The binder covers a surface where a helix, strands and loops of the target meet, mixing arginines, lysine and glutamates with tyrosines and smaller nonpolar side chains. The target is a murein L,D-transpeptidase catalytic domain family protein from Bacteroidota, and the binder is an 81-residue minibinder.

Target sequence: MDKGKEIAEKASLLYDRLNLRNLGLSPEAFNYAYRGYEYLLDKNLVNDSAYLTICDFTQSSKQKRLYLIDMLDNKILLNTYVAHGHNSGGEYATRFSNRLRSKQSSLGFYVTQNTYVGEHGLSLRMEGLEPGFNDKAYRRAIVLHGASYIGNGSTGRSYGCPAVPKNESKQIINTIKNGTCLFIYHPDKKYLQGSKILND

Starting binder sequence: QRLLTFAEFRERYPDDYDFHAKVMYRAYLLYPELFASGQEDDLPDEFDEVFAAVPDDLDEQDAYIDAFFAQRGQPPVDYDQ

Co-folded model of the target and the binder:
Amino acid sequence: MDKGKEIAEKASLLYDRLNLRNLGLSPEAFNYAYRGYEYLLDKNLVNDSAYLTICDFTQSSKQKRLYLIDMLDNKILLNTYVAHGHNSGGEYATRFSNRLRSKQSSLGFYVTQNTYVGEHGLSLRMEGLEPGFNDKAYRRAIVLHGASYIGNGSTGRSYGCPAVPKNESKQIINTIKNGTCLFIYHPDKKYLQGSKILND
Amino acid sequence: QRLLTFAEFRERYPDDYDFHAKVMYRAYLLYPELFASGQEDDLPDEFDEVFAAVPDDLDEQDAYIDAFFAQRGQPPVDYDQ
């Protein structure tokens, strides 16, 4: 059995075990996330295998579309809201960019880094791992942070940073910082066709 | 055709992450035309490398930035000017 089929079968089994369908995560989104998580660990581009964070931008910003998964204990630690970039769309994100000042979200795989305290409080630095899709994250100052307006029926939009509910942001950041895999997903044609990680 | 001070730069390019703001200011001093034309995407890719090993200790961050940019011919900067 080839390695790609084995990975897809493991992803399917874990998806069912985690009951992710009932939490609204598509099997396609999880299969891509799992494939990339395994690839990045194999290539030593991510050094902490404990967590996988998935932001599923196929879903409405009014839904709990962020999934923090404990990959060692095989359980969902948190399912919550996450904002997309202001210029990525309204309720749904439909446009994405790697450019400075675009105010658009960037798709793909990230590795989490250290933190700082800014105007939004505790903020998590993230390194984009996919050239042309998200590798300008540092230059753009793209971070995960909390925002007080998230989670109460708001549109959930930011200047391109993934923003989560303020009351959950410290827990999320302190759990996933310092080398874990984070995946921002949408089935955008350019991304699906061009991502080297997804097309390995 | 006066270059902006750090305070003026930060007013024009708002940034609540001090380390990042200082790095972008140092890049602005080397490539002010790219910032004036909105072409910061054209900054050399090597400037992304400065973020690879950001010190946790705030007191060490200015020295780290100075060391990175000294390798590129830029003298230390007084951010309070």

All structures and outcomes here are computed, and none has been confirmed by experiment. Each round compares a variant with the baseline, the best design up to that point.

## Round 1

In the computational model, does Tyr17Asp+Glu40Pro+Ile65Phe tighten or loosen the complex with the target?

It loosens the modelled complex, so the starting design remains the baseline. In the binder's loops, Tyr17 rests against target Tyr116 and Arg125, while Glu40 forms a salt bridge with target Arg101. Binder Ile65, in helix 5, has no lasting contact. The variant gives up an aromatic ring and that charge pair, but it cannot be placed reliably on the target, and the blame cannot be divided among its replacements.

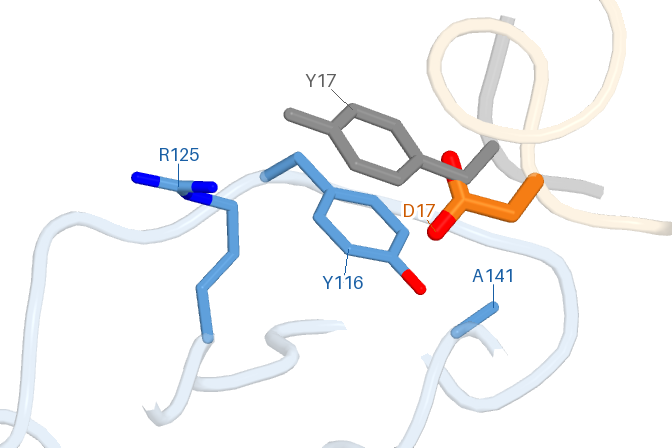
Tyr17Asp overlaid on the baseline pose, with the old side chain gray, the new one orange, and target Tyr116, Arg125 and Ala141 blue. Here and below, any dashes link polar atoms that lie close in one sampled model; a bond that most other predictions lack is treated as absent in the text.

## Round 2

Is Pro44Asn expected to increase the binder's affinity for the target?

No; a decrease is expected, and proline stays. This loop residue hydrogen-bonds through its backbone to target Arg139. The variant's placement is uncertain, but proline's ring restricts the backbone and may hold the loop in a shape that suits this bond.

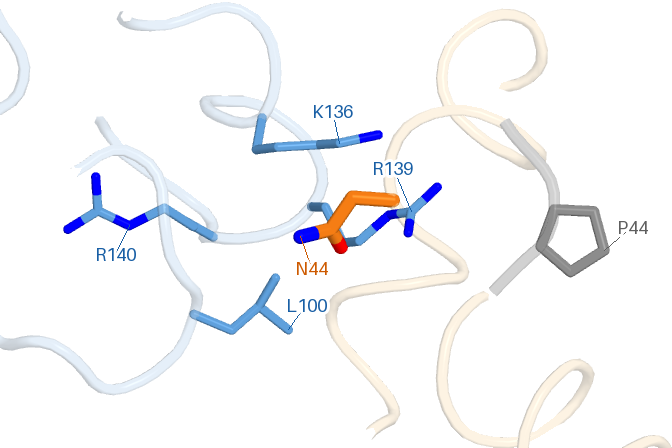
Pro44Asn overlaid on the baseline pose, near target Leu100, Lys136, Arg139 and Arg140.

## Round 3

What happens to affinity when Tyr17Leu is introduced into the binder?

Predicted affinity falls, and the replacement is dropped. Tyrosine offers target Tyr116 and Arg125 a broad, flat ring, whereas the leucine variant finds no dependable binding position. Leucine is hydrophobic but shorter and branched, which suggests that nonpolar character alone is not enough here.

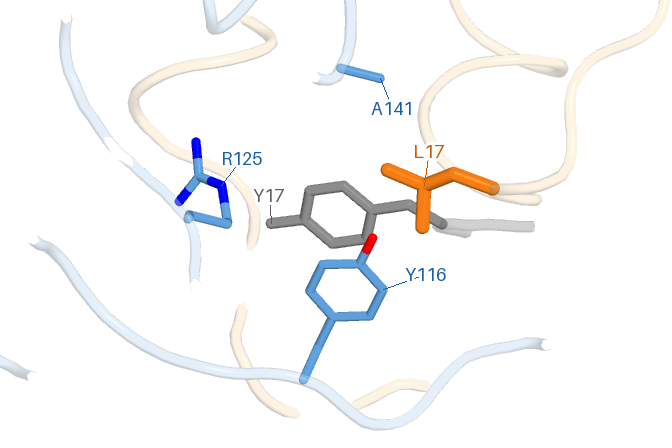
Tyr17Leu beside target Tyr116, Arg125 and Ala141.

## Round 4

Does Asp48Asn weaken the interaction between binder and target?

Yes, it is predicted to weaken it, so aspartate stays. From binder helix 4, Asp48 forms salt bridges with target Lys136 and Arg139. Asparagine is nearly the same size but neutral, making lost charge the likely cause, although the variant's own contacts are unresolved.

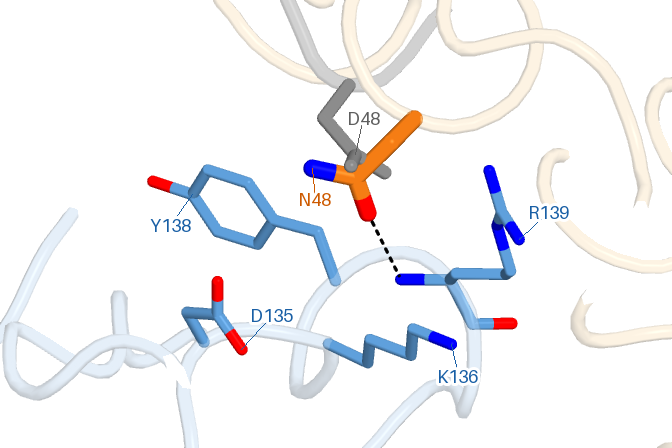
Asp48Asn with target Asp135, Lys136, Tyr138 and Arg139.

## Round 5

If His20Phe were the only difference from the baseline, would binding remain the same?

No, computed binding would decrease, and the baseline stands. His20, in binder helix 2, hydrogen-bonds to the backbone of target Tyr138 and Arg139 and lies against Arg139 and Ala141. Phenylalanine keeps a ring but lacks the nitrogens needed for those bonds, which may be why the variant has no well-defined fit.

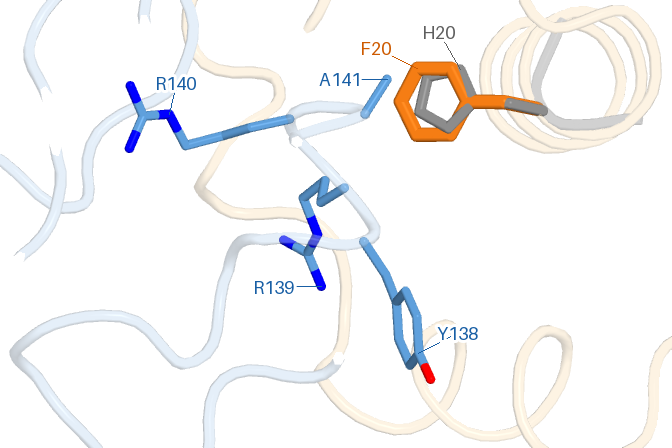
His20Phe superimposed on the baseline pose, with target Tyr138, Arg139, Arg140 and Ala141.

## Round 6

Does Asp16Glu tighten or loosen the modelled complex?

It loosens it in the model and is set aside. Binder loop residue Asp16 hydrogen-bonds to the backbone of target Glu119, despite sitting near that residue's negative charge. Glutamate keeps the like charge and adds length, perhaps spoiling the bond without easing the repulsion. Its position is too uncertain to check this.

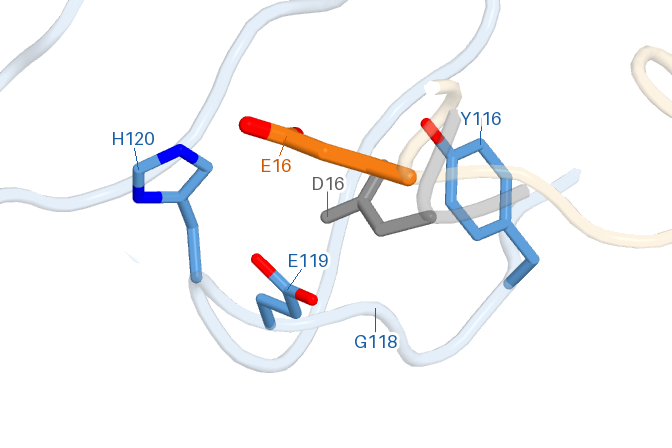
Asp16Glu overlaid on the baseline pose, near target Tyr116, Gly118, Glu119 and His120.

## Round 7

Is Glu40Phe expected to raise affinity for the target?

No; affinity is expected to drop, and glutamate is retained. Binder Glu40 leans on target Leu100, pairs with Arg101 and hydrogen-bonds through its backbone to Arg139. Phenylalanine could in principle suit the leucine, but it cannot make a salt bridge, and no convincing bound arrangement emerges.

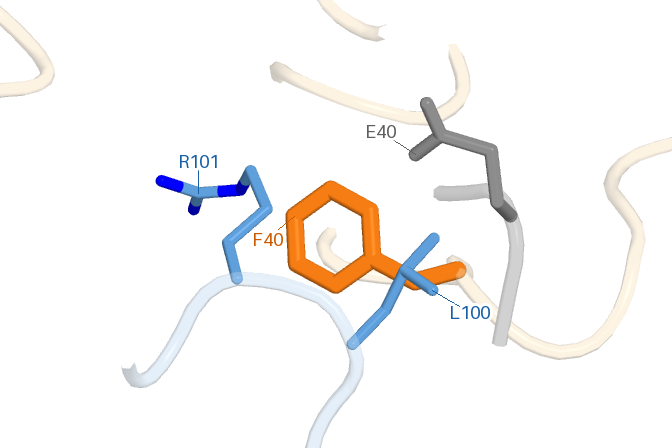
Glu40Phe beside target Leu100 and Arg101.

## Round 8

What happens to affinity when the binder carries Glu40Val?

Computed affinity falls, leaving the baseline unchanged. Valine is small and uncharged, and this variant also lacks a reliable placement. With both a large and a small hydrophobic residue faring worse, the charge pairing with target Arg101 appears to matter more than nonpolar contact with Leu100.

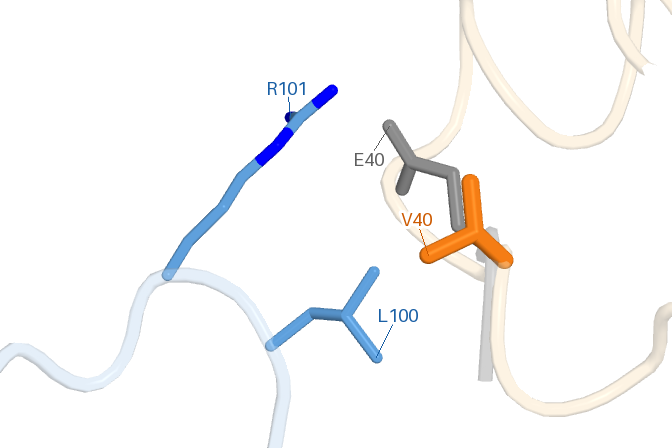
Glu40Val superimposed on the baseline pose, with target Leu100 and Arg101.

## Round 9

Does Gln39Thr weaken the interaction with the target?

No, the predicted interaction is essentially unaffected, and the baseline keeps glutamine. Neither side chain engages the target consistently from this loop position, so the exchange of polar residues seems to matter little, even right beside binder Glu40.

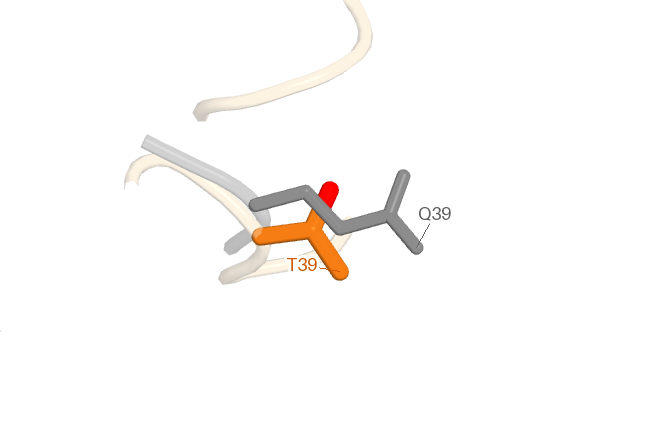
Gln39Thr, with no target residue near enough to draw.

## Round 10

If Ala52Lys were the only change to the baseline, would binding remain the same?

No, predicted binding would increase greatly, and this variant becomes the baseline. Alanine in binder helix 4 makes no stable contact, whereas lysine reaches target Glu127, lies against it and forms a salt bridge. Nearby, binder Val54 gains a backbone hydrogen bond to target Asn114 and contact with Arg125. The long, positive side chain thus uses an acidic partner that alanine cannot reach, and it may also settle the adjoining loop onto the target's strands.

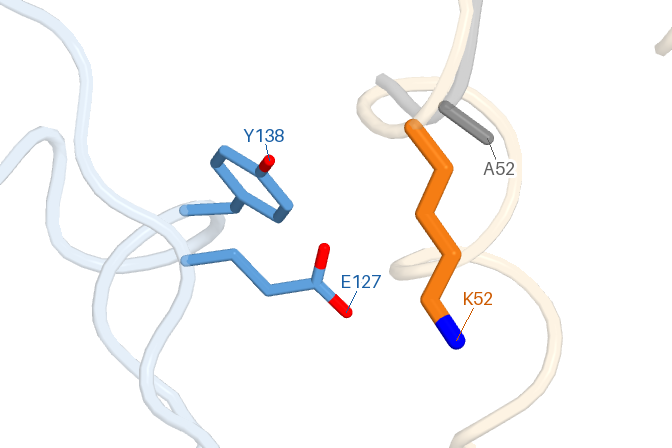
Ala52Lys with target Glu127 and Tyr138.

## Round 11

In the model, does Val54Asp tighten or loosen the complex?

It loosens the computed complex, so valine stays. Aspartate touches and hydrogen-bonds to target Asn114 but gives up valine's contact with Arg125. Binder Asp56 loses its own bond to Asn114, and binder Lys52 no longer lies snugly against target Glu127. New contacts from binder Phe51 to target Arg139 and from Lys52 to target Tyr138 apparently do not compensate. The aspartate may simply be taking a partner from its neighbor.

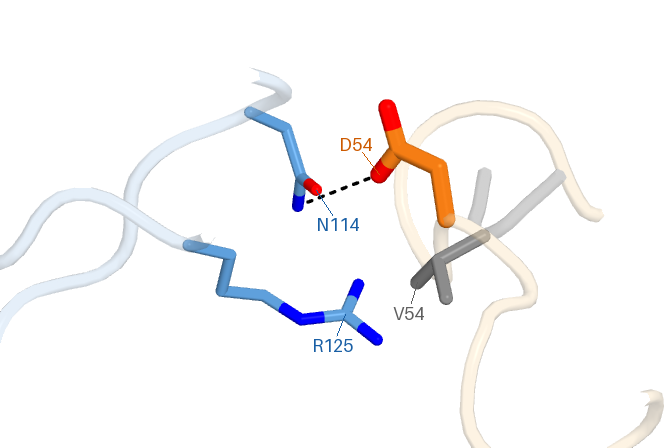
Val54Asp beside target Asn114 and Arg125.

## Round 12

Is Asp16Ser+Leu58Thr+Val77Phe expected to increase affinity?

Yes, an increase is expected, and all three replacements enter the baseline. Binder Ser16 only grazes target Ala141, giving up aspartate's contacts with Gly118 and Glu119 along with the unfavorable meeting of negative charges. Binder His20 also loses its bond to the backbone of target Tyr138. Binder positions 58, in helix 5, and 77, in a loop, have no regular target contact before or after. Relief of repulsion is plausible and fits the result for Asp16Glu, but no replacement is tested alone, so none can take the credit.

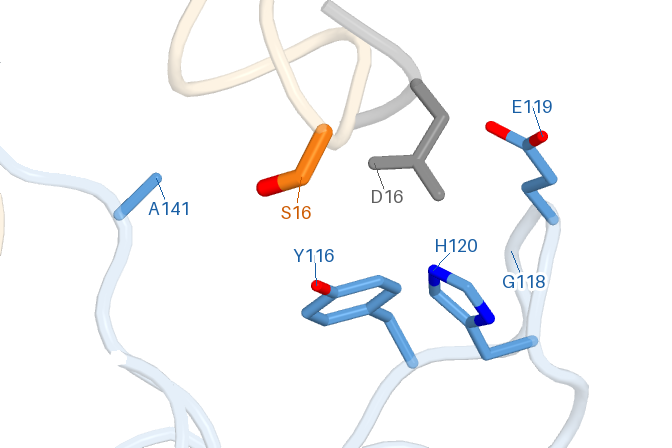
Asp16Ser with target Tyr116, Gly118, Glu119, His120 and Ala141.

## Round 13

What happens to affinity when Glu40Pro is introduced by itself?

Predicted affinity falls sharply, and glutamate stays. In this baseline, binder Glu40 still pairs with target Arg101 and bonds through its backbone to Arg139; with proline, the binder's placement becomes uncertain. Lost charge is common to every replacement tried here, and proline may also distort the loop.

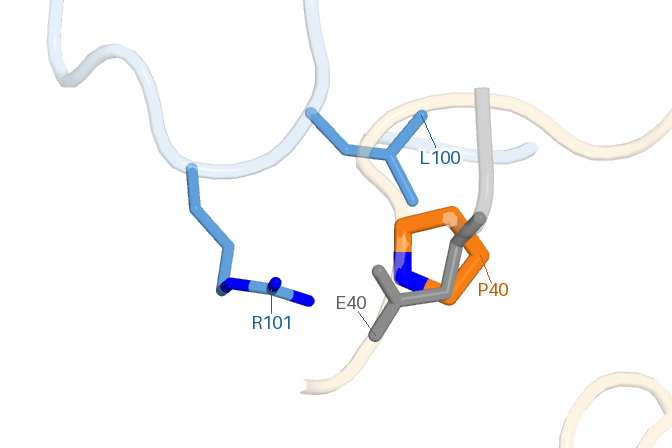
Glu40Pro overlaid on the baseline pose, beside target Leu100 and Arg101.

## Round 14

Does Tyr13Ile weaken the interaction between binder and target?

No, the modelled interaction tightens, and isoleucine joins the baseline. Binder loop residue Tyr13 touches target Arg101 in the starting design, but by now it has no persistent contact, and isoleucine makes none either. The contacts do not explain this gain.

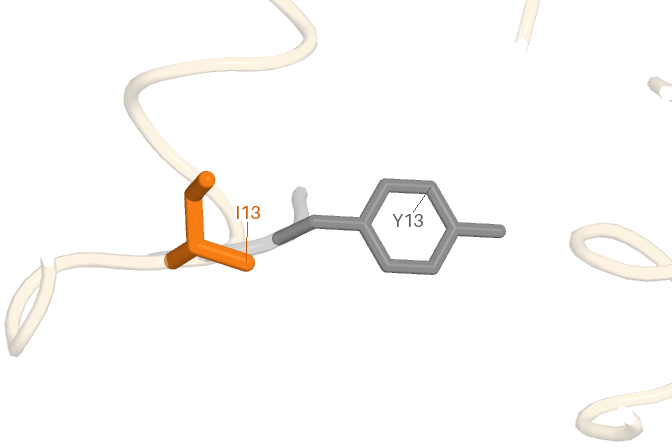
Tyr13Ile, with no target residue close enough to show.

## Round 15

If Asp56His were the sole difference from the baseline, would binding stay the same?

No, it is predicted to decrease, and the replacement is discarded. From its loop, binder Asp56 hydrogen-bonds to target Asn114, while histidine finds no steady partner. A compact carboxylate is a good hydrogen-bond acceptor, and the bulkier ring probably cannot reproduce its geometry.

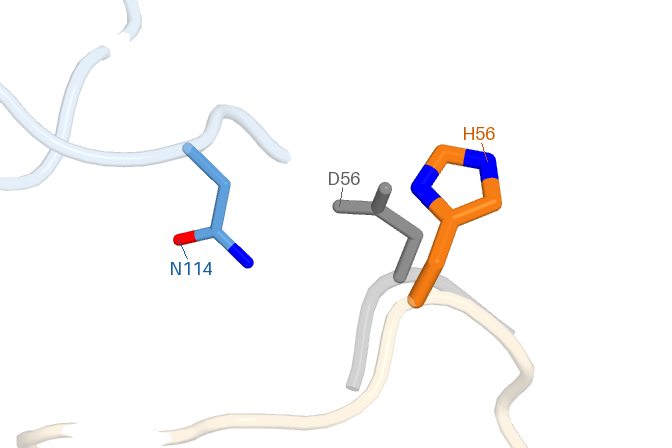
Asp56His beside target Asn114.

## Round 16

Does Asp41Leu tighten or loosen the computed complex?

It loosens the complex in the model, so aspartate remains. Both residues let this binder loop rest on target Arg99 and Leu100 and bond through its backbone to Arg139. Leucine adds contact with target Lys136 but loses the hydrogen bond to the backbone of Leu100. That bond, perhaps helped by a negative charge in basic surroundings, seems worth more than the extra packing.

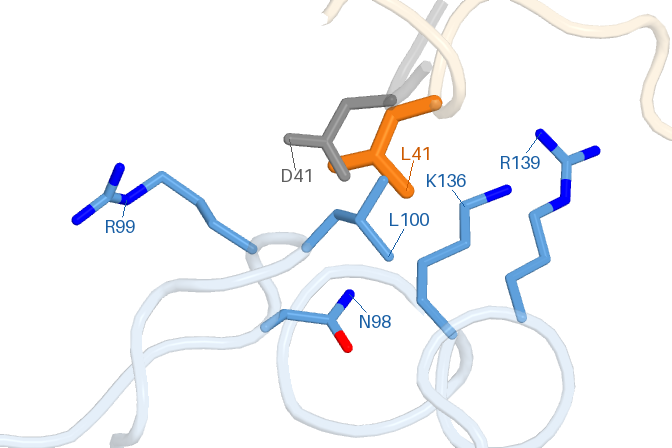
Asp41Leu among target Asn98, Arg99, Leu100, Lys136 and Arg139.

## Round 17

What happens to affinity when Tyr17Lys is introduced?

Predicted affinity falls steeply, and tyrosine is kept. Binder Tyr17 now lies against target Tyr116, Arg125 and Ala141, of which lysine retains only Tyr116. Binder Phe51 also loses its backbone hydrogen bond to Arg125, although binder Lys52 gains contact with target Tyr138. As with leucine, the missing ring is a likely cause, and a positive charge near Arg125 may add to the cost.

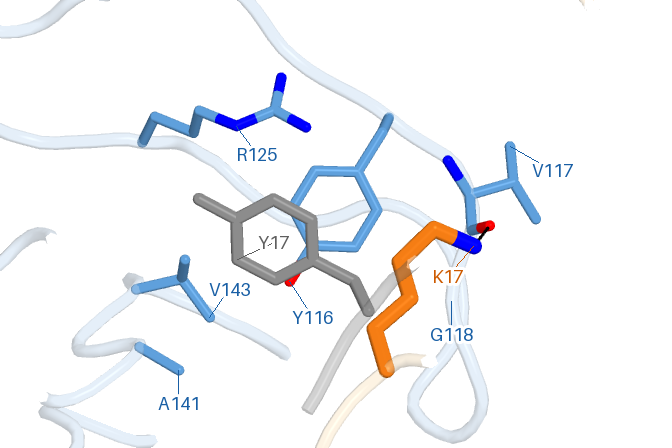
Tyr17Lys with target residues including Tyr116, Arg125, Ala141 and Val143.

## The resulting design

Which design comes out best?

It is the one carrying Tyr13Ile+Asp16Ser+Ala52Lys+Leu58Thr+Val77Phe. Its predicted binding is far better than that of the starting design, and its interface is modelled with confidence.

Final binder sequence: QRLLTFAEFRERIPDSYDFHAKVMYRAYLLYPELFASGQEDDLPDEFDEVFKAVPDDTDEQDAYIDAFFAQRGQPPFDYDQ

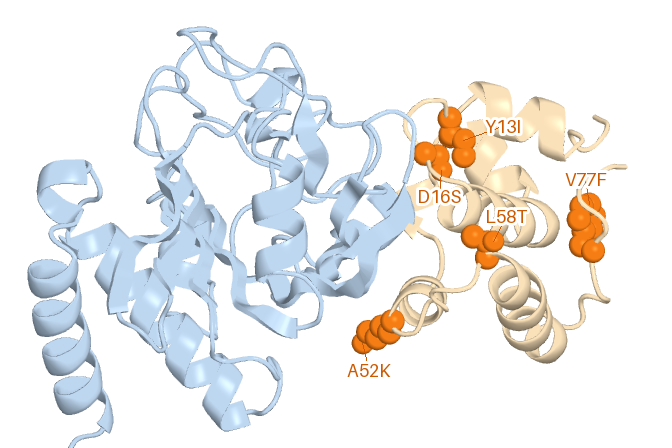
The whole final complex, with the target pale blue, the binder pale orange and the side chains that differ from the start as orange spheres.

What does this target want from a binder?

The predictions favor acidic side chains facing the target's basic patch. Binder Glu40 pairs with target Arg101, binder Asp41 bonds to the backbone of target Leu100, and binder Asp45 and Asp48 pair with target Arg139. That arginine is a hub, also held by the binder's backbone at positions 40, 41, 43 and 44, where proline is preferred to asparagine at 44. A ring capable of hydrogen bonding, binder His20, meets the same arginine's backbone.

Along the target's strands, the predictions favor an aromatic tyrosine at binder position 17 against Tyr116 and Arg125, and a lysine at 52 reaching Glu127, the replacement with the largest computed gain. Binder Val54 and Asp56 complete this edge around target Asn114. Isoleucine at binder position 13 is favored for reasons the contacts leave open, and serine at 16 only as part of a combination.

The predictions disfavor removing the charge at binder positions 40 or 48, losing the ring at 17, lengthening the acid at 16 or adding one at 54. They also argue against trading the hydrogen-bonding side chains at 20, 41 and 56 for the bulkier ones tried, even where that adds contact with the target.